# A nanobody against ribosomal protein bS6

The starting design is a 123-residue nanobody (VHH) with no reliably predicted position on its target, the small ribosomal subunit protein bS6 from Anaplasmataceae. All structures and outcomes here come from a structure prediction model rather than measurement, and real binding may differ.

Target sequence: MPLYEFTFIAQQGLTQYELEGLVKGLSSLLTKNGAELLKYEYWGLLDFAYTIDKMNKGHYCMIYIKATPSSMDEFKRKVRLNEDVLRFLCLKKDKLPKGDSLMIQANQV

Starting nanobody: EVQLVESGGGLVQPGGSLTLSCAASGFTVSSYAMAWYRQAPGKKRELVAGIALLGVLLYMDSVKGRFTISRDNAKNSVYLQMNSLRAEDTAVYYCATDNDDLTPDSDPGSFLWGQGTLVTVSS

The two are predicted to dock like this:
């Protein structure tokens, strides 16, 4: 099965508890469709490069997913309907990173 | 060949400004997270600013409001605008990317790094 990097931005008003619930819900949606969540990183409540209307911050989350293309398409379709997810980007990847990402190492100050 | 090349460092007075540039070759900067790190003598390398996919920004607290990271896709470059410089900003500044395809698996936590550009803030 192909490997995907799925990054998304959740709306800034979510509490940590609500964000955890969102991530658990997305993980359940993936496993129900035969996909597997392999890695999760939370990068924090971060600014956007450009101001968007009334929001310029969001919870930035990154997950790695092993899924068929069709399972990934269905997942993306359902994520588009989720009002708490402002934006996402899904990229096919060749390998799973073994260490923390560039942005996680920054947040350990 | 894959490279990051920093430029724009120099000597500047406190309160002054500098613009650092990071030119990338062998890959497209818009496809990866990019960051500026700095290292003062005897200190750990620390993140200064980052720009990730979806245009998400990160700044260390001490540089918020003074430093701005940006990306120019047409020039395949990343910039760090540094304003209101202080003596504590003196360091070698490095550009880095989180591109696993370009770094060896045998070096855990490795990123692709430039060679650095020295910024000295001195009266």
């Amino acid at each position: 099965m192909p490997l995907y990097e799925f990054t998304f931005i959740a709306q800034q008003g979510l509490t940590q508890y609500e964000l955890e619930g969102l991530v658990k819900g997305l993980s359940s949606l993936l496993t129900k469709n035969g996909a597997e969540l392999l890695k999760y990183e939370y990068w924090g409540l971060l600014d956007f490069a450009y101001t968007i209307d009334k929001m310029n911050k969001g919870h930035y989350c990154m997950i790695y997913i092993k899924a068929t293309p069709s399972s990934m398409d269905e997942f993306k379709r359902k994520v588009r309907l989720n009002e708490d997810v402002l934006r996402f980007l899904c990229l096919k990847k060749d390998k799973l990173p073994k260490g923390d990402s560039l942005m996680i190492q920054a947040n350990q100050v | 060949e894959v490279q990051l090349v920093e430029s724009g460092g120099g000597l500047v007075q406190p309160g002054g400004s500098l613009t650092l540039s990071c030119a990338a070759s062998g890959f497209t900067v818009s496809s990866y997270a990019m960051a500026w790190y700095r290292q003062a003598p005897g200190k750990k390398r620390e993140l200064v600013a980052g720009i990730a996919l979806l245009g998400v920004l990160l700044y260390m607290d001490s540089v918020k409001g003074r430093f701005t990271i940006s990306r120019d896709n047409a020039k395949n470059s990343v910039y760090l605008q540094m304003n209101s410089l202080r003596a504590e900003d003196t360091a070698v500044y490095y550009c880095a990317t989180d591109n696993d395809d370009l770094t060896p698996d045998s070096d855990p936590g490795s990123f692709l790094w430039g060679q650095g550009t020295l910024v000295t803030v001195s009266s």

Residues are numbered sequentially along each chain, not by an antibody scheme, and CDR1, CDR2 and CDR3 are the binder's variable loops. Each mutant is made from, and compared with, the best design so far, called the parent sequence.

## D98I

What happens when the binder's Asp98, in CDR3, becomes isoleucine?

Prediction: Predicted affinity falls. The replacement trades a negative charge for a branched hydrocarbon, but neither version docks reliably, so contacts cannot explain the result.

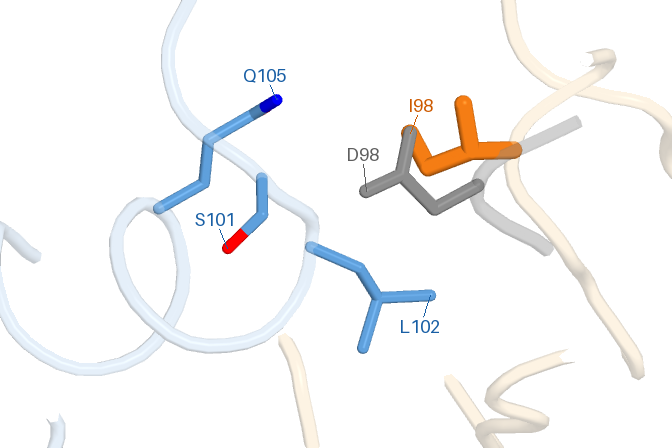
D98I, with the old side chain in gray, the new one in orange and target Ser101, Leu102 and Gln105 in blue. These views use one predicted model apiece and draw its polar contacts as dashes; a bond that most other predictions lack is treated as absent in the text.

## L53W/L54S/D101W/F111L

How does the binder fare with tryptophan and serine replacing two CDR2 leucines, plus tryptophan and leucine in CDR3?

Prediction: This mutant is inferior by the score. Both loops gain a bulky aromatic ring, yet the placement stays uncertain and no single replacement can be blamed.

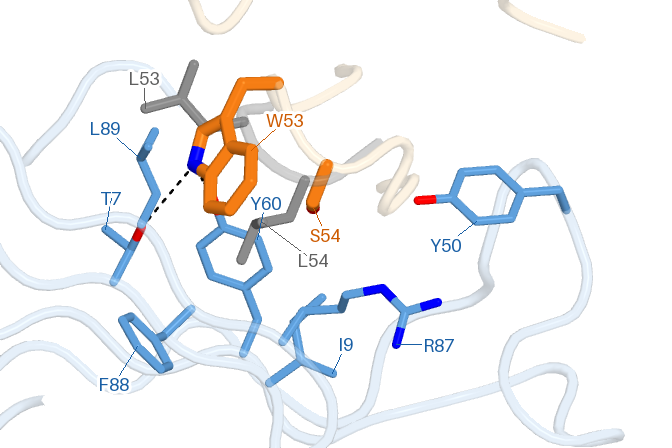
L53W and L54S, shown with target Thr7, Ile9, Tyr60, Phe88 and Leu89.

## A52I

What does enlarging Ala52 in CDR2 to isoleucine do?

Prediction: Predicted binding is weaker. Isoleucine needs more room close to the backbone, though without a dependable pose for either design, crowding is only a guess.

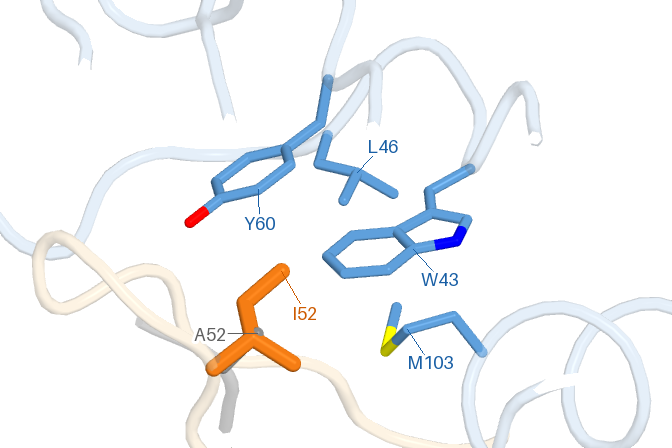
A52I, shown with target Trp43, Leu46, Tyr60 and Met103.

## G109P

Does it matter if the flexible Gly109 in CDR3 becomes proline?

Prediction: The replacement is predicted to be roughly neutral. Proline restricts the backbone, but the binder still has no settled position, and the parent sequence keeps glycine.

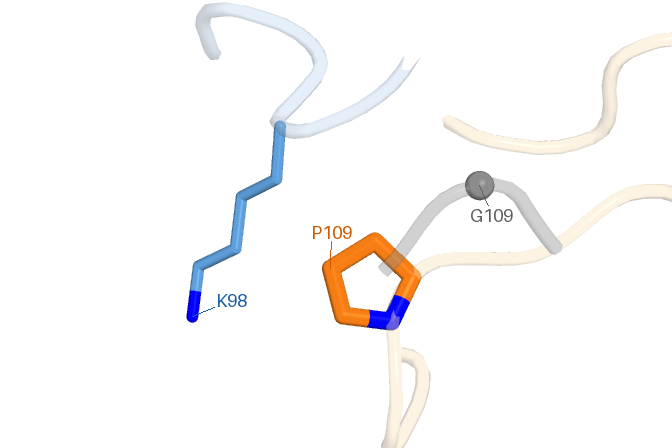
G109P and target Lys98, with the old binder laid onto the new pose.

## L58V/T103D/G109A/F111S

What follows from shortening Leu58 in CDR2 while putting aspartate, alanine and serine into CDR3?

Prediction: Predicted binding is reduced. The binder gives up hydrophobic surface at positions 58 and 111, but there is no trustworthy interface to show whether that matters.

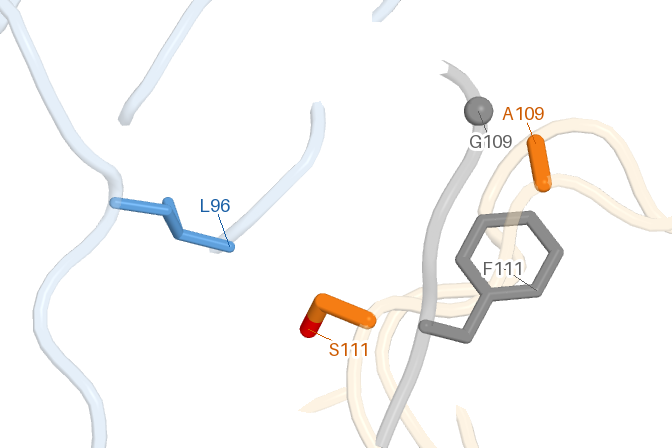
F111S and G109A with target Leu96, the old binder being laid onto the new pose.

## M34N/G50V/T97Y

What if Met34 in CDR1 turns polar while Gly50 in CDR2 and Thr97 in CDR3 grow larger?

Prediction: The combination is predicted to be deleterious. Docking is uncertain before and after, leaving the cause open. The starting design remains the parent sequence.

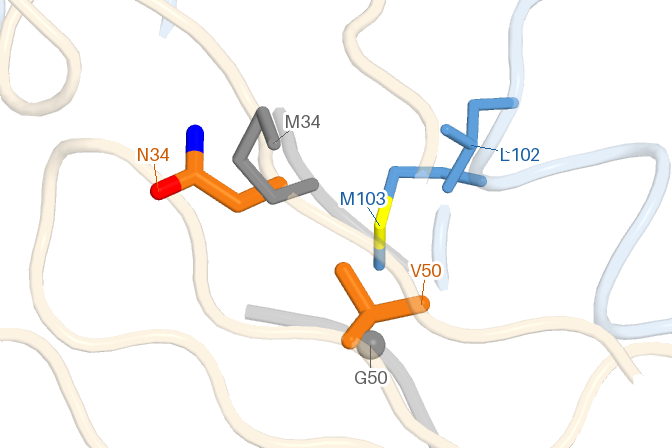
G50V and M34N, shown with target Leu102 and Met103.

## V56A/N99D/D100N

What comes of trimming Val56 in CDR2 and swapping the neighboring asparagine and aspartate in CDR3?

Prediction: Predicted affinity rises, and this mutant becomes the parent sequence. The binder now has a defined pose, with its Ala56 against target Leu46 and Tyr60, both in strands. Binder Asn100 makes a backbone hydrogen bond with target Lys95 and rests on Pro97 in the same loop, while binder Asp99 has no consistent partner. A smaller residue at 56 may let CDR2 settle, but this mutant cannot separate the three replacements.

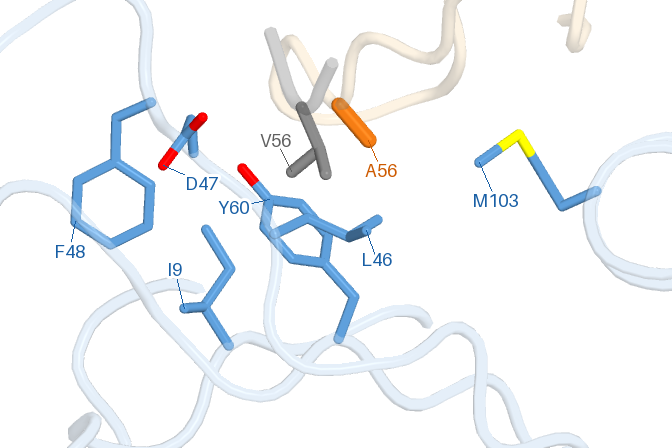
V56A, shown with target Ile9, Leu46, Phe48 and Tyr60.

## A52L

How does leucine do in place of Ala52 in CDR2?

Prediction: Predicted binding is weaker, so alanine stays. Its methyl group fits against target Trp43 and Met103, whereas with leucine the pose becomes uncertain. Since isoleucine also loses here, the space probably suits a small side chain.

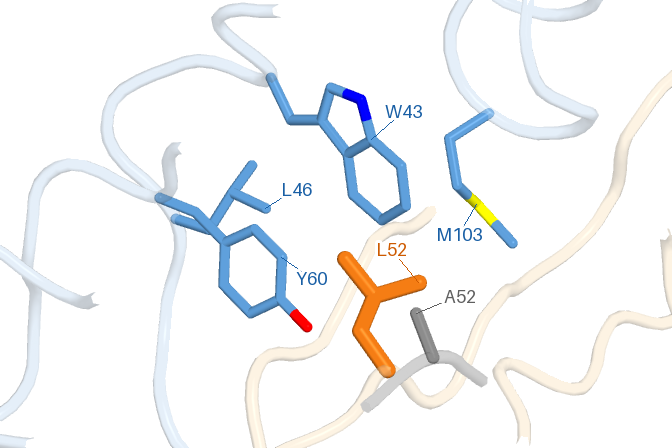
A52L, shown with target Trp43, Leu46, Tyr60 and Met103.

## G55D

What is the effect of giving Gly55 in CDR2 an acidic side chain?

Prediction: Predicted binding is improved, and Asp55 is carried forward. Glycine only grazes target Asp47 and Tyr60, and aspartate is just as lightly engaged with target Ala49, Tyr50 and Tyr60. Nearby, binder Leu53 gains packing against target Glu5 and Leu91, and binder Ala56 against target Trp43, although binder Asp98 leaves target Ser101. The benefit may therefore be indirect, through the way CDR2 sits.

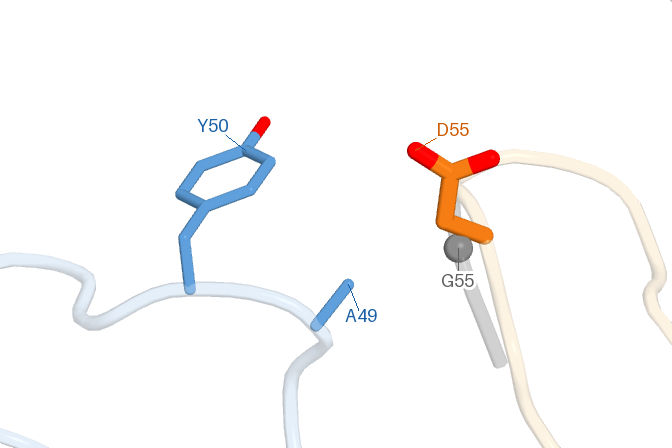
G55D, shown with target Ala49 and Tyr50.

## S31L/D55V/L58Q/N100Y

What happens with leucine in CDR1, valine and glutamine in CDR2, and tyrosine in CDR3?

Prediction: Predicted affinity falls sharply. In the parent sequence, binder Ser31 and Asn100 hydrogen-bond with target Lys93 and Lys95 respectively, and binder Leu58 lies on target Met103 and Ala106. The mutant has no reliable pose, perhaps because several separate attachment points change at once.

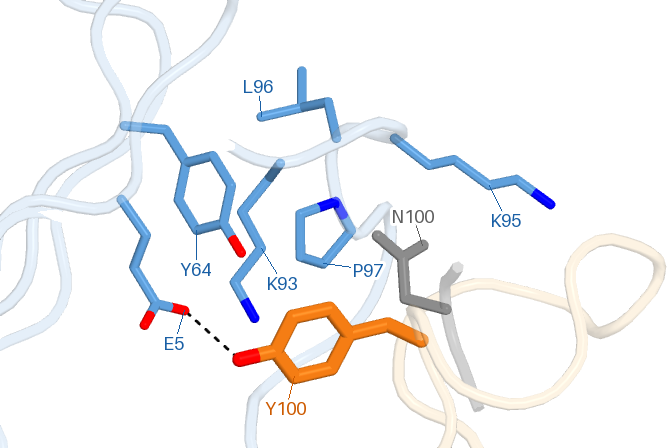
N100Y, shown with target Lys93, Lys95, Leu96 and Pro97.

## A56V

What if position 56 in CDR2 alone returns to valine?

Prediction: The reversal is inferior by the score, and Ala56 stays. Alanine touches target Trp43 and Tyr60, while valine reaches target Ile9, Leu46, Phe48 and Tyr60. Other contacts appear, including a hydrogen bond from binder Tyr37 to the backbone of target Leu102. However, binder Ala52 loses target Met103, and binder Leu53 loses target Glu5 and Leu91. The larger side chain seems to win contacts at its neighbors' expense.

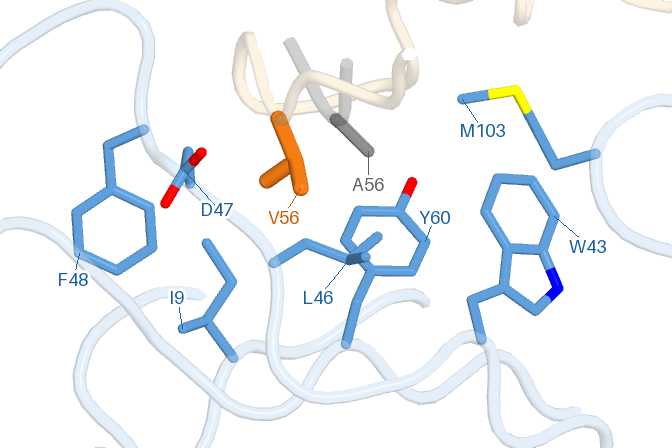
A56V, shown with target Ile9, Trp43, Leu46, Phe48 and Tyr60.

## S31G/L54E/N100Q/S106E

How does the binder respond to glycine in CDR1, glutamate in CDR2, and glutamine and glutamate in CDR3?

Prediction: Predicted binding is greatly reduced, and the pose is no longer dependable. In the parent sequence, Leu54 nestles among target strand residues that include Phe8, Ile9, Phe88 and Leu89. Burying a charge in this largely hydrophobic patch is a plausible cause, though the other replacements may contribute.

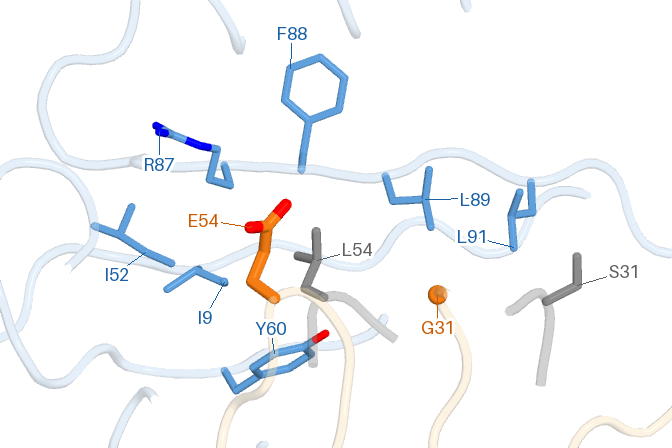
L54E and S31G, shown with target Ile9, Arg87, Phe88, Leu89 and Leu91.

## L58K

What does lysine do in place of Leu58 in CDR2?

Prediction: Predicted binding is much stronger, and Lys58 joins the parent sequence. Leucine offers only packing, against target Met103 and Ala106. Lysine still leans on Met103 and adds hydrogen bonds to target Asn107 and the backbone of target Leu102, Met103 and Gln105. In the binder's framework, Arg45 and Leu47 now pair backbone to backbone with target Val109 and Asn107 respectively. A hydrocarbon stem ending in a hydrogen-bond donor appears well suited to holding the target's C-terminal tail against the nanobody.

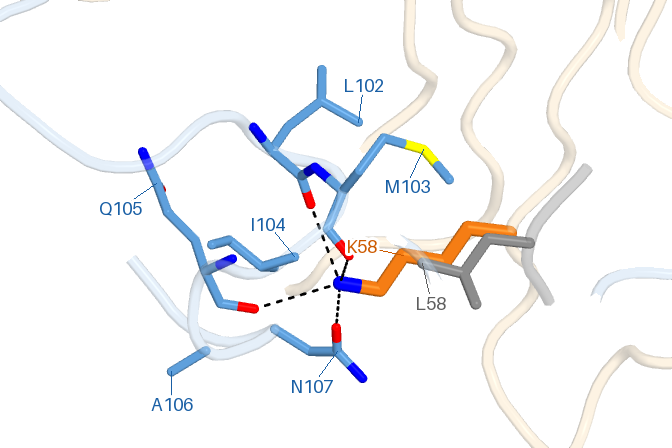
L58K, shown with target Leu102, Met103, Gln105, Ala106 and Asn107.

## A33P/D105S/P108E

What results from proline in CDR1 together with serine and glutamate in CDR3?

Prediction: The set is predicted to be deleterious and is dropped. Binder positions 33 and 108 keep their respective contacts with target Leu102 and Lys98, but the salt bridge from binder Asp105 to target Lys95 gives way to a glancing touch. That loss could matter, as could the backbone effects of adding one proline and removing another.

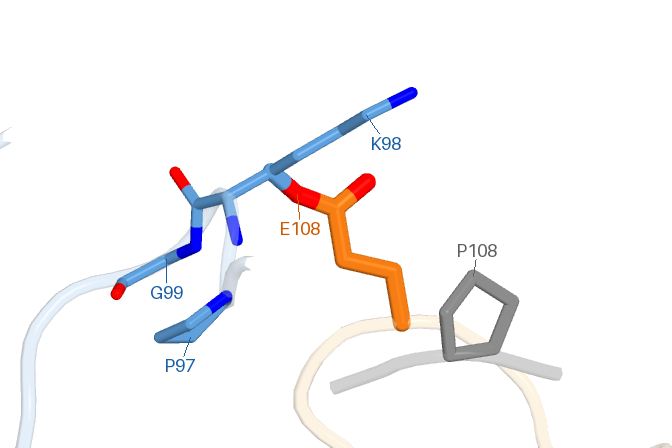
P108E, shown with target Pro97, Lys98 and Gly99.

## S31T/D98M/N100D/D105S

What if D105S comes instead with threonine in CDR1, and methionine and aspartate in CDR3?

Prediction: This mutant is superior by the score, and all four replacements are kept. Binder Thr31 exchanges a backbone hydrogen bond with target Lys93 for packing against target Leu91. Binder Met98 rests on target Ser101, where aspartate bonds to the backbone of target Leu102. Binder Asp100 retains target Lys95 and adds a hydrogen bond to the backbone of target Lys98, while binder Ser105 holds Lys95 by a hydrogen bond instead of a salt bridge.

Elsewhere, binder Asp101 gains a salt bridge with target Lys93, and binder Tyr37 and Phe111 close in on target Leu102. The credit belongs to the set, which shows that the salt bridge at position 105 can be spared in this setting.

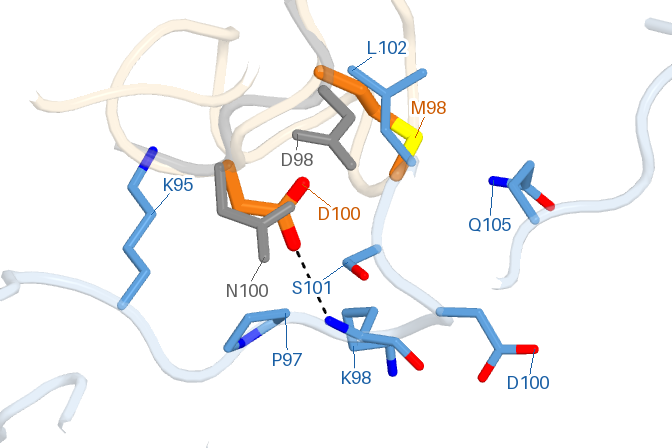
N100D and D98M, shown with target Lys95, Pro97, Lys98, Ser101 and Leu102.

## L54M

How does methionine compare with leucine at position 54 in CDR2?

Prediction: Predicted affinity falls steeply, so Leu54 stays. Methionine touches the same target patch, plus Arg87, but the backbone hydrogen bond with target Tyr60 disappears. Hydrophobicity alone seems insufficient, and leucine's branched shape may be what seats the loop. The losing mutants with serine or glutamate here are consistent with that reading.

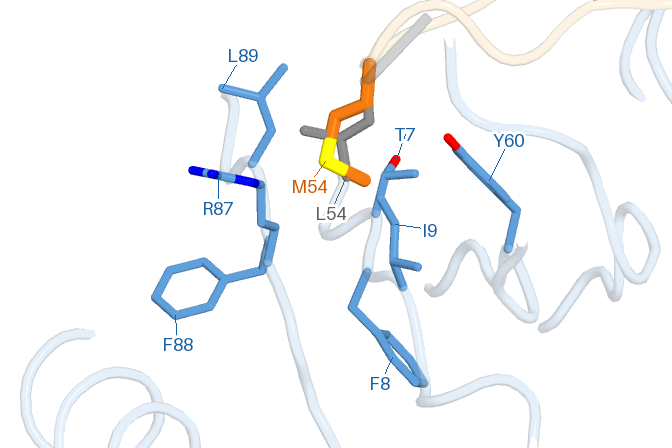
L54M, shown with target Thr7, Phe8, Ile9, Tyr60, Arg87, Phe88 and Leu89.

## A56G

What happens when Ala56 in CDR2 sheds its methyl group?

Prediction: Predicted binding is far weaker. Glycine makes a backbone hydrogen bond with target Tyr60 but lacks alanine's packing against that ring and target Trp43. Despite some new contacts elsewhere, binder Tyr37 and Arg45 let go of target Val109. With valine also inferior, alanine appears to be the size that fills this space without shifting its neighbors.

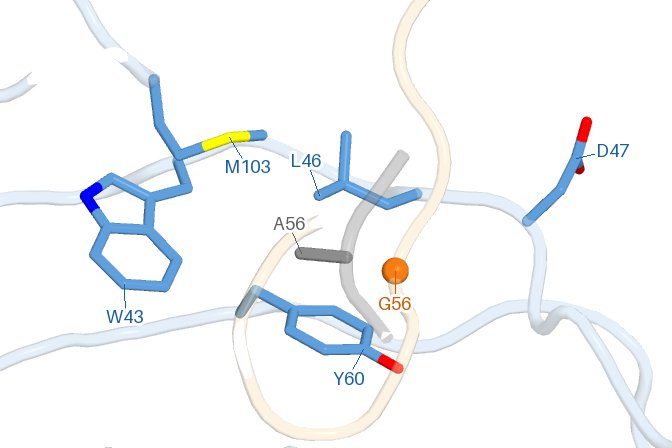
A56G, shown with target Trp43, Leu46 and Tyr60.

## D99S

What is the effect of exchanging Asp99 in CDR3 for an uncharged serine?

Prediction: Predicted binding is reduced, and the parent sequence stands. Asp99 by now forms a salt bridge with target Lys93, despite lying near the like charge of target Glu5. Serine finds no lasting partner. Binder Asp101 also loses its bridge to Lys93, and binder Thr103 and Ser105 lose their hydrogen bonds with target Lys95, suggesting that Asp99 helps position this whole stretch.

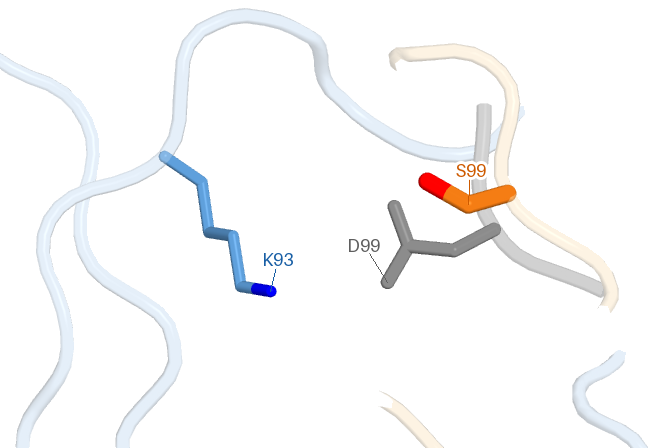
D99S, shown with target Lys93.

## The final design and what this target wants

The best design overall carries S31T/G55D/V56A/L58K/D98M/N99D/D105S, with position 100 back at its original aspartate. Its predicted binding is far stronger than that of the starting design, and its interface is modelled with confidence.

Final nanobody: EVQLVESGGGLVQPGGSLTLSCAASGFTVSTYAMAWYRQAPGKKRELVAGIALLDALKYMDSVKGRFTISRDNAKNSVYLQMNSLRAEDTAVYYCATMDDDLTPSSDPGSFLWGQGTLVTVSS

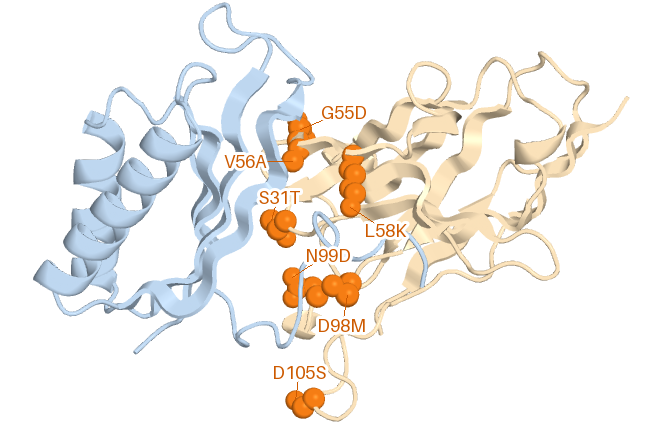
The final complex, with the target in pale blue, the binder in pale orange and side chains that differ from the start as orange spheres.

On the target's strands, the predictions favor a closely fitted, largely hydrophobic CDR2. Binder Leu54 occupies the patch around target Ile9 and Phe88, with binder Leu53 alongside on target Leu89 and Leu91. Alanine is preferred at binder positions 52 and 56, beside target Trp43. Aspartate is favored over glycine at binder position 55, although it makes little direct contact.

Along the target's tail, they favor lysine at binder position 58, which combines packing with hydrogen bonds. Binder Tyr37 and Phe111 supply aromatic surfaces for target Leu102 and Val109, and the framework backbone pairs with the tail's end. Facing target Lys93, Lys95 and Lys98, they favor an acidic CDR3, with salt bridges from binder Asp99 and Asp101 and hydrogen bonds from their neighbors.

The predictions argue against extra bulk at binder positions 52 and 56, glycine at 56, serine in place of the charge at 99, and replacing Leu54, even with something as similar as methionine.